Researcher: The target is N-acetylmuramic acid 6-phosphate etherase from Bacillota, possibly just one domain of it: MIKLGKVYGNLMVDLKPTNIKLLDRAVRIVIYATSASEETANKYIKLSGYNPKVAIVMIKTGVSREKAEELLSKGEGFVTKAIKVFEMLKD

The starting binder is a nanobody: QVQLQESGGGLVQAGGSLRLSCKASGITVSSYAMTWYRQAPGKERELVALIQSSGATNTVDSVKGRFTISRDNVQNTVYLEMNNLKPEDTAVYYCNADGVYSGLDYWGQGTQVTVSS

Folding the sequences together gives this model.
């Protein structure tokens, strides 16, 4: 099961093979999932330890890298579940 | 009309500490993702630390445990506290304000940090 693709499958509008350079693909995934600018997506990819799922959670919830990693763990590696965990714990 | 002005740089011996300031005008720092970048001679500009509008902070692995980003909303100022400085930290340090979704960002002119061995 492709956790990122499964969680955001229909949000990934690029159905073509992507550039095999890891950085370019990771940045594109973040842009599609968050609507952030290319420069912002690149910034968060670097801050996330080059992990698109972590970057997406950081952008969408405003939490630190470490908290985003924790949320993803609780969400079983699914970004959507991580965000739901964040929303429940906020209260 | 937006201005970001960095200060607090200088020459320091390895193991020393510095505190950089980024004073903003024309924007409210708590409404932006505020970032410190650095650029050493001959190298590309690289991320150092981020404080999000929420107040959550992040630092890159190379400075984790040594650098701390913080914010004073009353003074409209962002700080970078740098401890246990190494010669590799020598660079011009830049403050950046990022609107995240607006596509607008602002840059300061930089402050030089030089760490001697």
């Amino acid at each position: 099961m492709i956790k990122l693709g499964k969680v955001y499958g229909n949000l990934m509008v690029d159905l073509k093979p992507t550039n095999i350079k890891l950085l370019d693909r990771a940045v594109r995934i973040v842009i599609y999932a968050t609507s952030a600018s290319e420069e912002t997506a690149n910034k968060y990819i670097k801050l996330s330890g080059y992990n698109p799922k972590v970057a997406i959670v950081m952008i969408k919830t405003g939490v630190s890298r470490e908290k985003a990693e924790e949320l993803l763990s609780k969400g079983e590696g699914f970004v959507t579940k991580a965000i739901k965990v964040f929303e429940m714990l906020k209260d | 009309q937006v201005q970001l002005q960095e200060s607090g740089g200088g020459l320091v011996q390895a193991g020393g500490s510095l505190r950089l300031s980024c004073k903003a005008s024309g924007i409210t720092v708590s409404s932006y993702a505020m970032t410190w970048y650095r650029q050493a001679p001959g190298k590309e500009r690289e991320l150092v630390a981020l404080i999000q509008s929420s107040g959550a902070t992040n630092t890159v692995d190379s400075v984790k445990g040594r650098f701390t980003i913080s914010r004073d909303n009353v003074q409209n100022t962002v700080y970078l506290e740098m401890n246990n400085l190494k010669p590799e930290d020598t660079a011009v340090y830049y403050c950046n304000a990022d609107g995240v979704y607006s596509g607008l960002d602002y840059w300061g002119q930089g402050t030089q940090v030089t760490v001697s061995s």

Which site are we looking at?

Modeller: On the target, it spans Thr34 to Leu47 and Met58 to Glu66, mostly helix, with loops at Ser35 to Ser37 and Gly62 to Ser64. Residues are numbered sequentially along each chain, without an antibody scheme. Every structure and outcome here is a prediction, with no binding measurements behind it.

Researcher: The starting nanobody is the current lead. What does aspartate 98 to glutamine, in its CDR3, do?

Modeller: It is computed to be unfavorable. The substitution removes a negative charge, but neither version can be placed reliably on the target, so no contact explains the result.

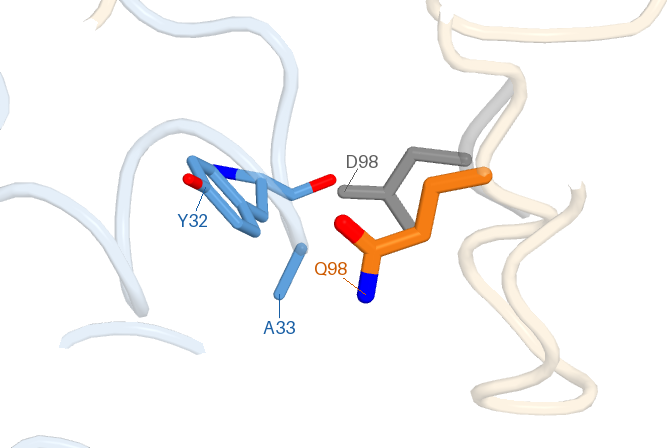
Aspartate 98 to glutamine near target Tyr32 and Ala33, with the old binder overlaid on the new pose (old side chain gray, new orange, target blue). Throughout, dashed lines are the polar contacts of just the one model drawn; the text goes by what most predictions agree on, which may be fewer bonds.

Researcher: And aspartate 98 to tyrosine?

Modeller: This candidate is also computed to be unfavorable. With an aromatic ring in place of the acid, the binder's placement is still uncertain and offers no structural explanation. The starting sequence remains the lead.

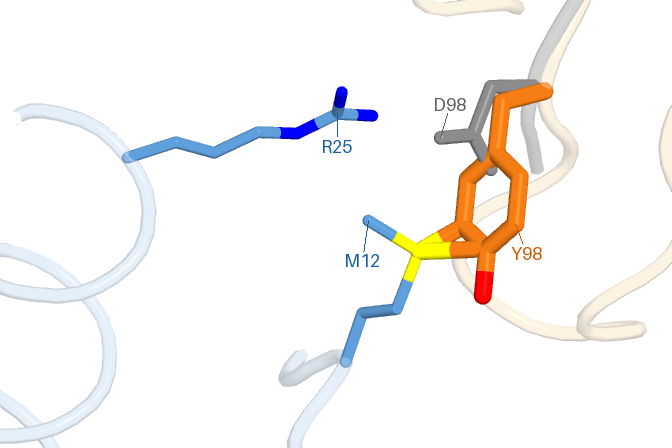
Aspartate 98 to tyrosine near target Met12 and Arg25, with the old binder overlaid on the new pose.

Researcher: What about serine 54 to threonine, in CDR2?

Modeller: The modelled interface improves, and this becomes the current lead. The serine version has no dependable pose, whereas Thr54 rests against target Gly62 and hydrogen bonds to its backbone. Threonine keeps the hydroxyl and adds a methyl group, which may help it fit a spot where glycine leaves the main chain exposed.

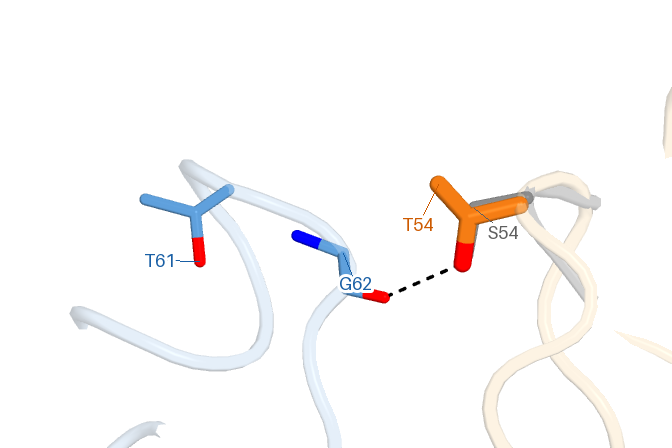
Serine 54 to threonine, with target Thr61 and Gly62.

Researcher: How does aspartate 105 to asparagine, in CDR3, fare?

Modeller: It is computed to be favorable and is carried forward. Asp105 has no consistent partner, and Asn105 only grazes target Glu39, so the benefit may come from removing a negative charge near that glutamate.

Other contacts shift too. Binder Gln52 gains a hydrogen bond to the target's Gly62 backbone, and binder Asp98 settles against target Thr40. Meanwhile, binder Val100 loses its backbone hydrogen bonds to target Ser37 and Thr40, and binder Tyr101 leaves target Ser35.

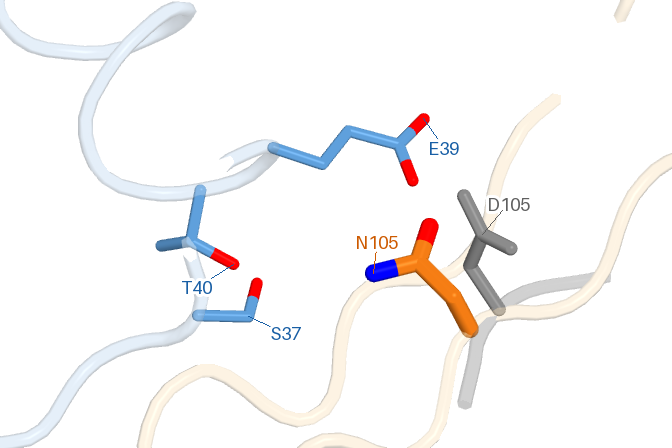
Aspartate 105 to asparagine, with target Ser37, Glu39 and Thr40.

Researcher: Staying in CDR3, what happens with tyrosine 101 to serine?

Modeller: The prediction is essentially unchanged, so the lead keeps its tyrosine. Tyr101 lies against target Ile59 and hydrogen bonds to its backbone, while the much shorter serine finds no lasting contact. Those interactions apparently contribute little.

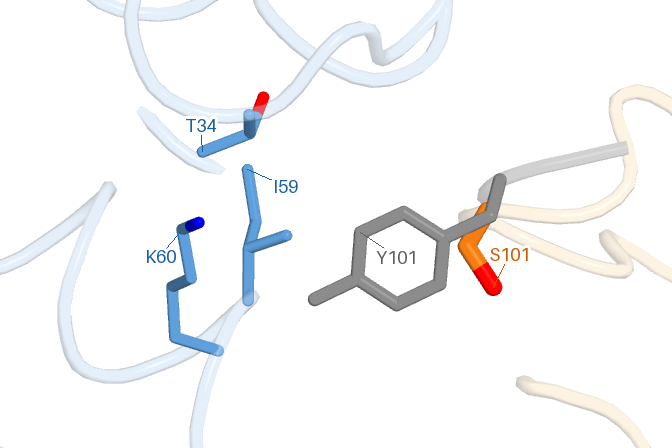
Tyrosine 101 to serine, with target Thr34, Ile59 and Lys60.

Researcher: What does threonine 54 to histidine do?

Modeller: The modelled interface deteriorates sharply. Thr54 both fits against target Gly62 and bonds to its backbone, whereas histidine gives that up for a hydrogen bond to the backbone of Thr61. Its ring is probably too large to sit where threonine does, and Thr54 stays.

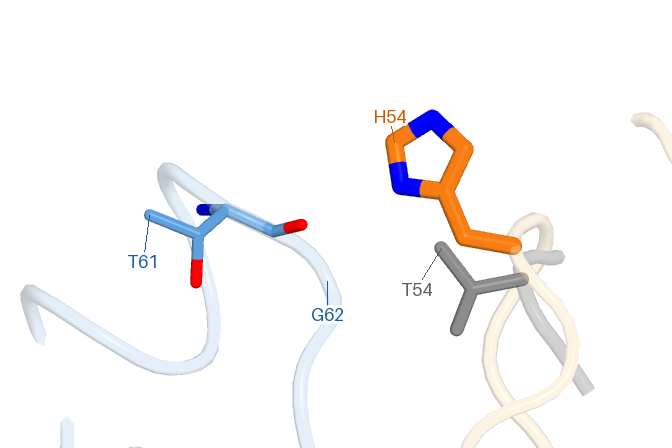
Threonine 54 to histidine, with target Thr61 and Gly62.

Researcher: And asparagine 58 to aspartate, also in CDR2?

Modeller: This one is computed to be favorable and becomes the current lead. Asn58 merely brushes target Leu47, Met58, Ser64, Arg65 and Glu66. Asp58 sits firmly against Ser64 and Arg65 and hydrogen bonds to the Arg65 backbone. The two side chains are nearly the same shape, which points to the negative charge. A carboxylate accepts hydrogen bonds well and may suit the nearby arginine, although no salt bridge appears.

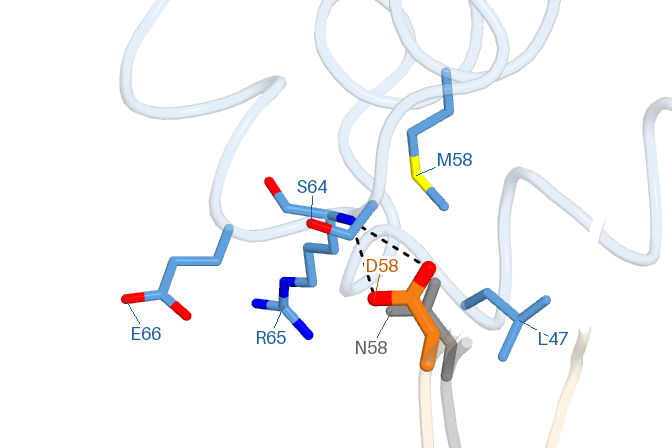
Asparagine 58 to aspartate, with target Leu47, Met58, Ser64, Arg65 and Glu66.

Researcher: What comes of alanine 56 to threonine, in the same loop?

Modeller: It is computed to be strongly unfavorable, and the alanine is retained. Ala56 nestles against target Val63 and Ser64. Threonine keeps Val63 and adds a hydrogen bond to the Gly62 backbone, but loses Ser64. A branched side chain may crowd this spot at a cost that the new bond cannot repay.

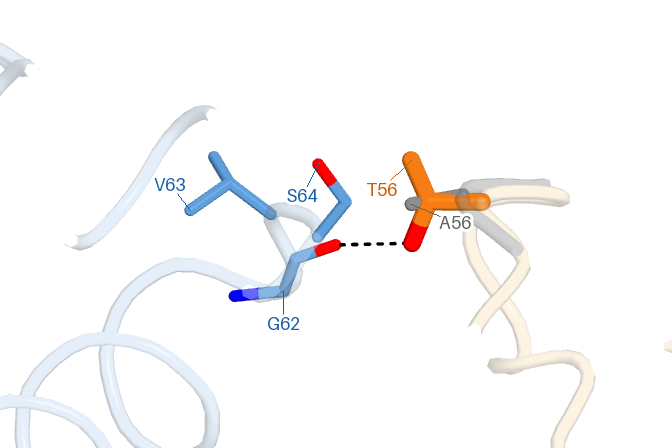
Alanine 56 to threonine, with target Gly62, Val63 and Ser64.

Researcher: How about glycine 103 to serine, in CDR3?

Modeller: The effect is computed to be neutral, leaving the lead as it is. Gly103 only skims target Ser37, and the serine has no regular partner, so there seems to be little to gain or lose.

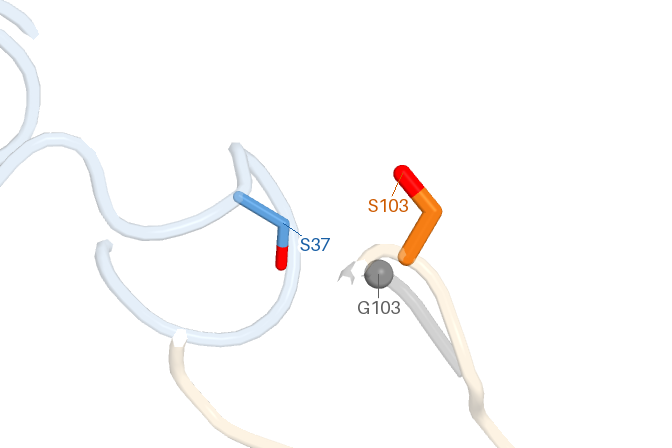
Glycine 103 to serine, with target Ser37.

Researcher: What is the effect of glutamine 52 to leucine, in CDR2?

Modeller: The modelled interface deteriorates severely, so Gln52 stays. The glutamine lies against target Tyr44 and Gly62, and hydrogen bonds to Tyr44 and to the backbone of Gly62 and Val63. Leucine has similar bulk, but its side chain can neither donate nor accept hydrogen bonds. The binder no longer has a reliable pose, which suggests that this polar network anchors it.

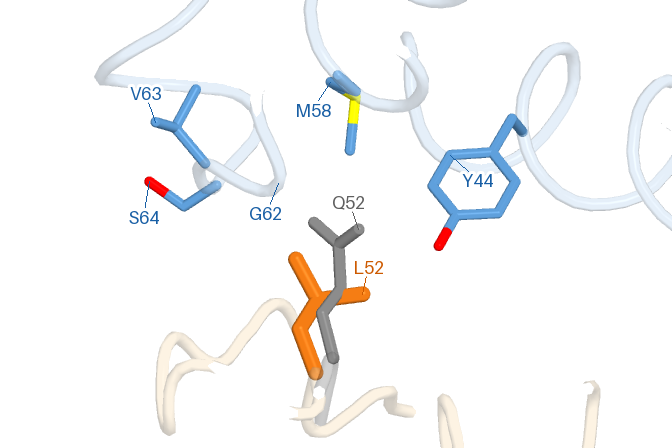
Glutamine 52 to leucine, with target Tyr44, Met58, Gly62, Val63 and Ser64.

Researcher: What does aspartate 98 to glutamine do when made in the current lead?

Modeller: Here it is computed to be highly unfavorable and is dropped. In the lead, Asp98 touches target Thr40 and Lys43, with a hydrogen bond to the threonine and a salt bridge to the lysine. With glutamine, the whole placement becomes uncertain. A longer, neutral side chain cannot make that salt bridge, which is a likely cause.

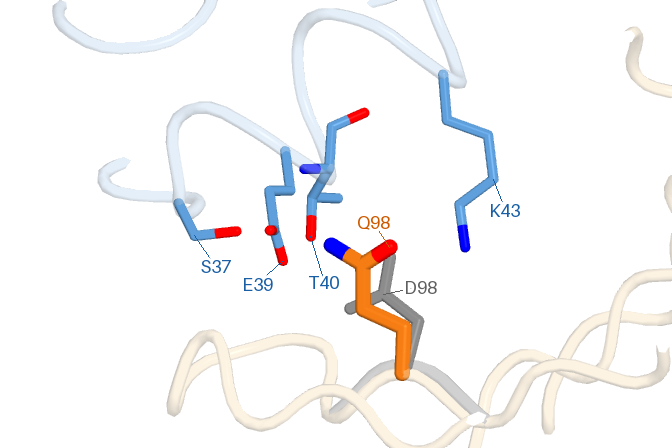
Aspartate 98 to glutamine near target Ser37, Glu39, Thr40 and Lys43, with the variant overlaid on the earlier design's pose.

Researcher: And threonine 57 to asparagine, in CDR2?

Modeller: The modelled interface holds about steady, and the lead is unchanged. Either residue makes only glancing contact with target Ser64. Binder Tyr37 gains a contact with target Lys43, without evident benefit.

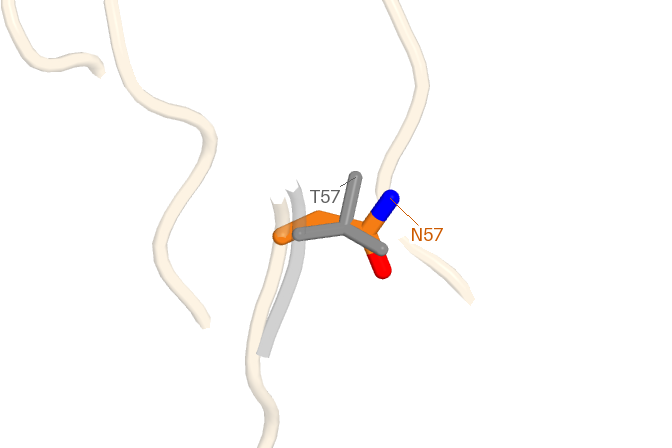
Threonine 57 to asparagine, with no target residue close enough to draw.

Researcher: What happens with alanine 56 to glycine?

Modeller: That is computed to be unfavorable, though less so than threonine. Without the methyl group, the close fit against target Val63 and Ser64 gives way to faint contact with Gly62 and Ser64. Binder Gln52 picks up a hydrogen bond to the target's Met58 backbone, which does not compensate. Alanine stays, seemingly the size that best fills this space.

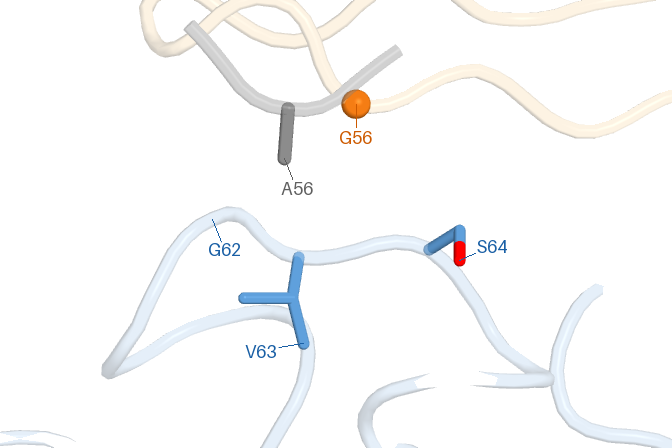
Alanine 56 to glycine, with target Gly62, Val63 and Ser64.

Researcher: How does asparagine 105 to serine compare?

Modeller: It makes no appreciable difference to the prediction, so Asn105 remains. In the current lead the asparagine now hydrogen bonds to target Glu39, and serine does the same. Either neutral donor appears to serve, consistent with the original aspartate's charge being a drawback.

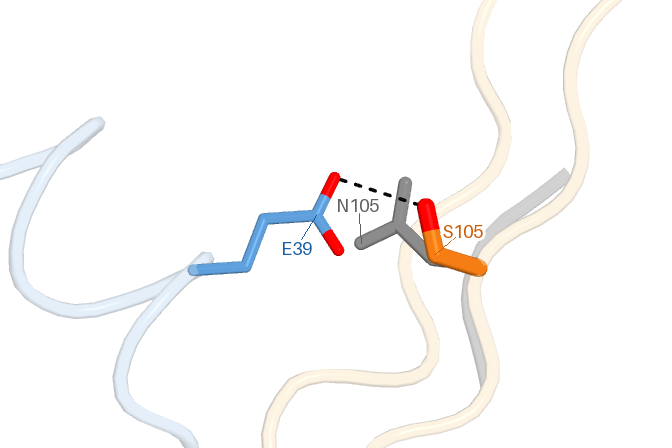
Asparagine 105 to serine, with target Glu39.

Researcher: What about aspartate 58 to serine?

Modeller: The modelled interface deteriorates markedly, and the candidate is set aside. The aspartate's close contact with target Ser64 and Arg65 goes, along with its backbone hydrogen bond, leaving serine just within reach of target Leu47, Met58 and Arg65. It probably lacks both the length and the charge, even though binder Lys64 gains a salt bridge with target Glu66.

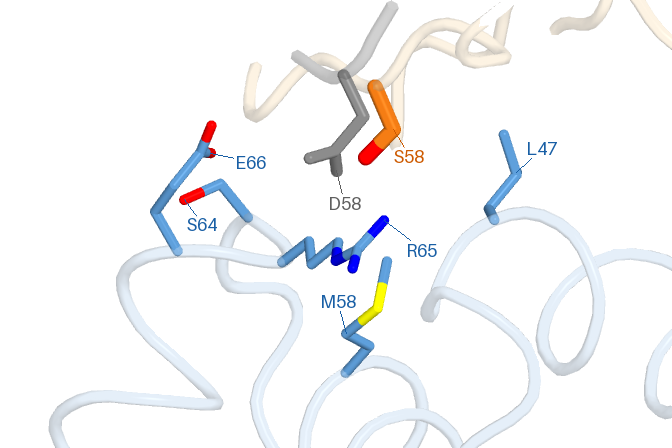
Aspartate 58 to serine, with target Leu47, Met58, Ser64, Arg65 and Glu66.

Researcher: And tyrosine 101 to asparagine?

Modeller: This is computed to be roughly neutral and is not adopted. The tyrosine's contact and hydrogen bond with target Ile59 disappear, and asparagine only brushes target Thr34. As with serine, the ring seems dispensable.

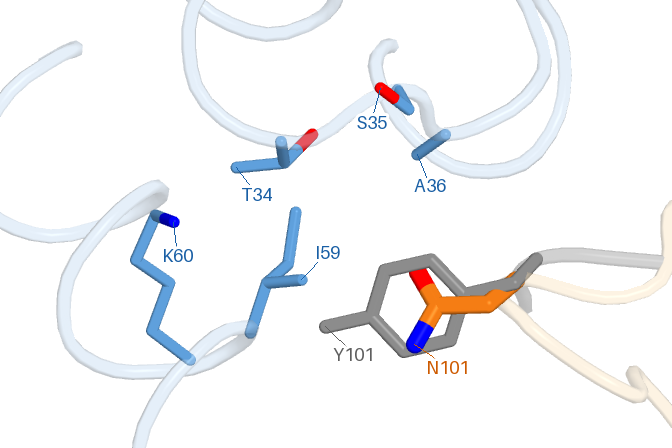
Tyrosine 101 to asparagine, with target Thr34, Ser35, Ala36, Ile59 and Lys60.

Researcher: What does aspartate 58 to glutamine give?

Modeller: The substitution is computed to be unfavorable, so Asp58 is kept. Glutamine preserves the hydrogen bond to the target's Arg65 backbone, but leans on target Leu47 instead of Ser64 and Arg65. That bond may be why it fares better than serine, while the short, charged aspartate appears to fit best.

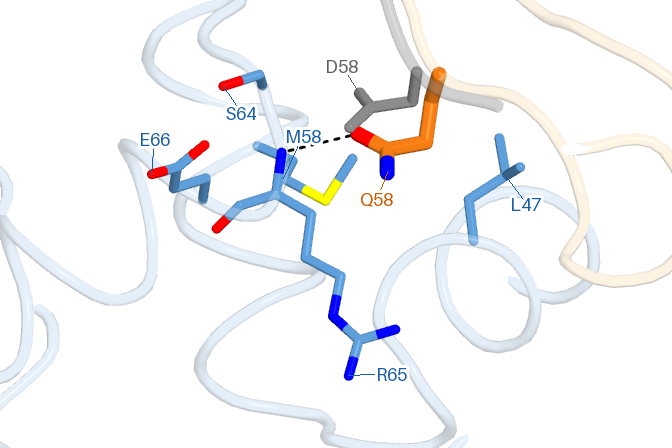
Aspartate 58 to glutamine, with target Leu47, Met58, Ser64, Arg65 and Glu66.

Researcher: How does threonine 54 to tyrosine fare?

Modeller: The modelled interface deteriorates, and Thr54 stays. Tyrosine loses the threonine's contact and hydrogen bond with target Gly62 and finds no stable replacement. Like histidine, it is probably too bulky here, though the contacts do not explain why histidine does worse.

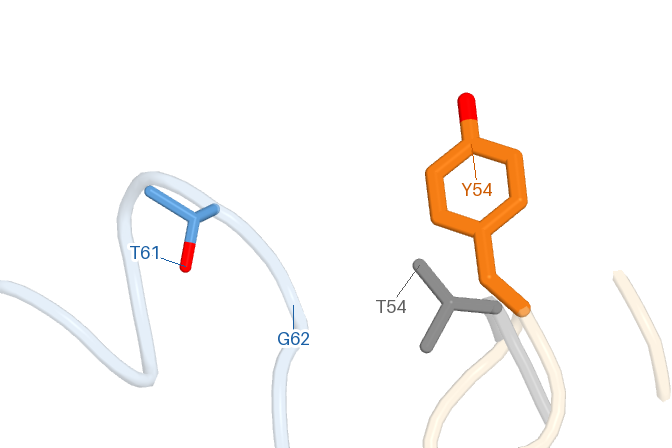
Threonine 54 to tyrosine, with target Thr61 and Gly62.

Researcher: Which design comes out best overall?

Modeller: The one combining serine 54 to threonine, aspartate 105 to asparagine and asparagine 58 to aspartate. It is computed to be far more favorable than the start, with a confidently predicted interface. Its sequence is: QVQLQESGGGLVQAGGSLRLSCKASGITVSSYAMTWYRQAPGKERELVALIQSTGATDTVDSVKGRFTISRDNVQNTVYLEMNNLKPEDTAVYYCNADGVYSGLNYWGQGTQVTVSS

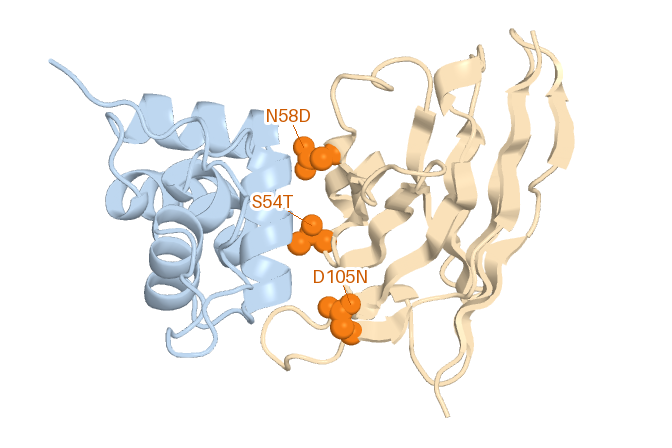
The final complex, with the target pale blue, the binder pale orange and the side chains that differ from the start as orange spheres.

Researcher: So what does this target want from a binder?

Modeller: The predictions favor a closely fitted CDR2 along the target's Gly62 to Arg65 stretch. That means glutamine at binder position 52 to bond with Tyr44 and the loop backbone, threonine at 54 against Gly62, alanine at 56 against Val63 and Ser64, and aspartate at 58 by Arg65. In CDR3, they favor aspartate at 98 for target Thr40 and Lys43, and a neutral hydrogen bond donor at 105 for Glu39.

Binder Thr35, Leu47 and Leu50 also meet the target helix from Lys43 to Leu47, and binder Val100 meets target Ser37 and Thr40, but their importance is untested. Binder positions 57, 101 and 103 tolerate the small polar residues tried.

The predictions argue against rings at 54, growing or shrinking Ala56, a hydrophobic residue at 52, losing the acid at 58 or 98, and an acid at 105.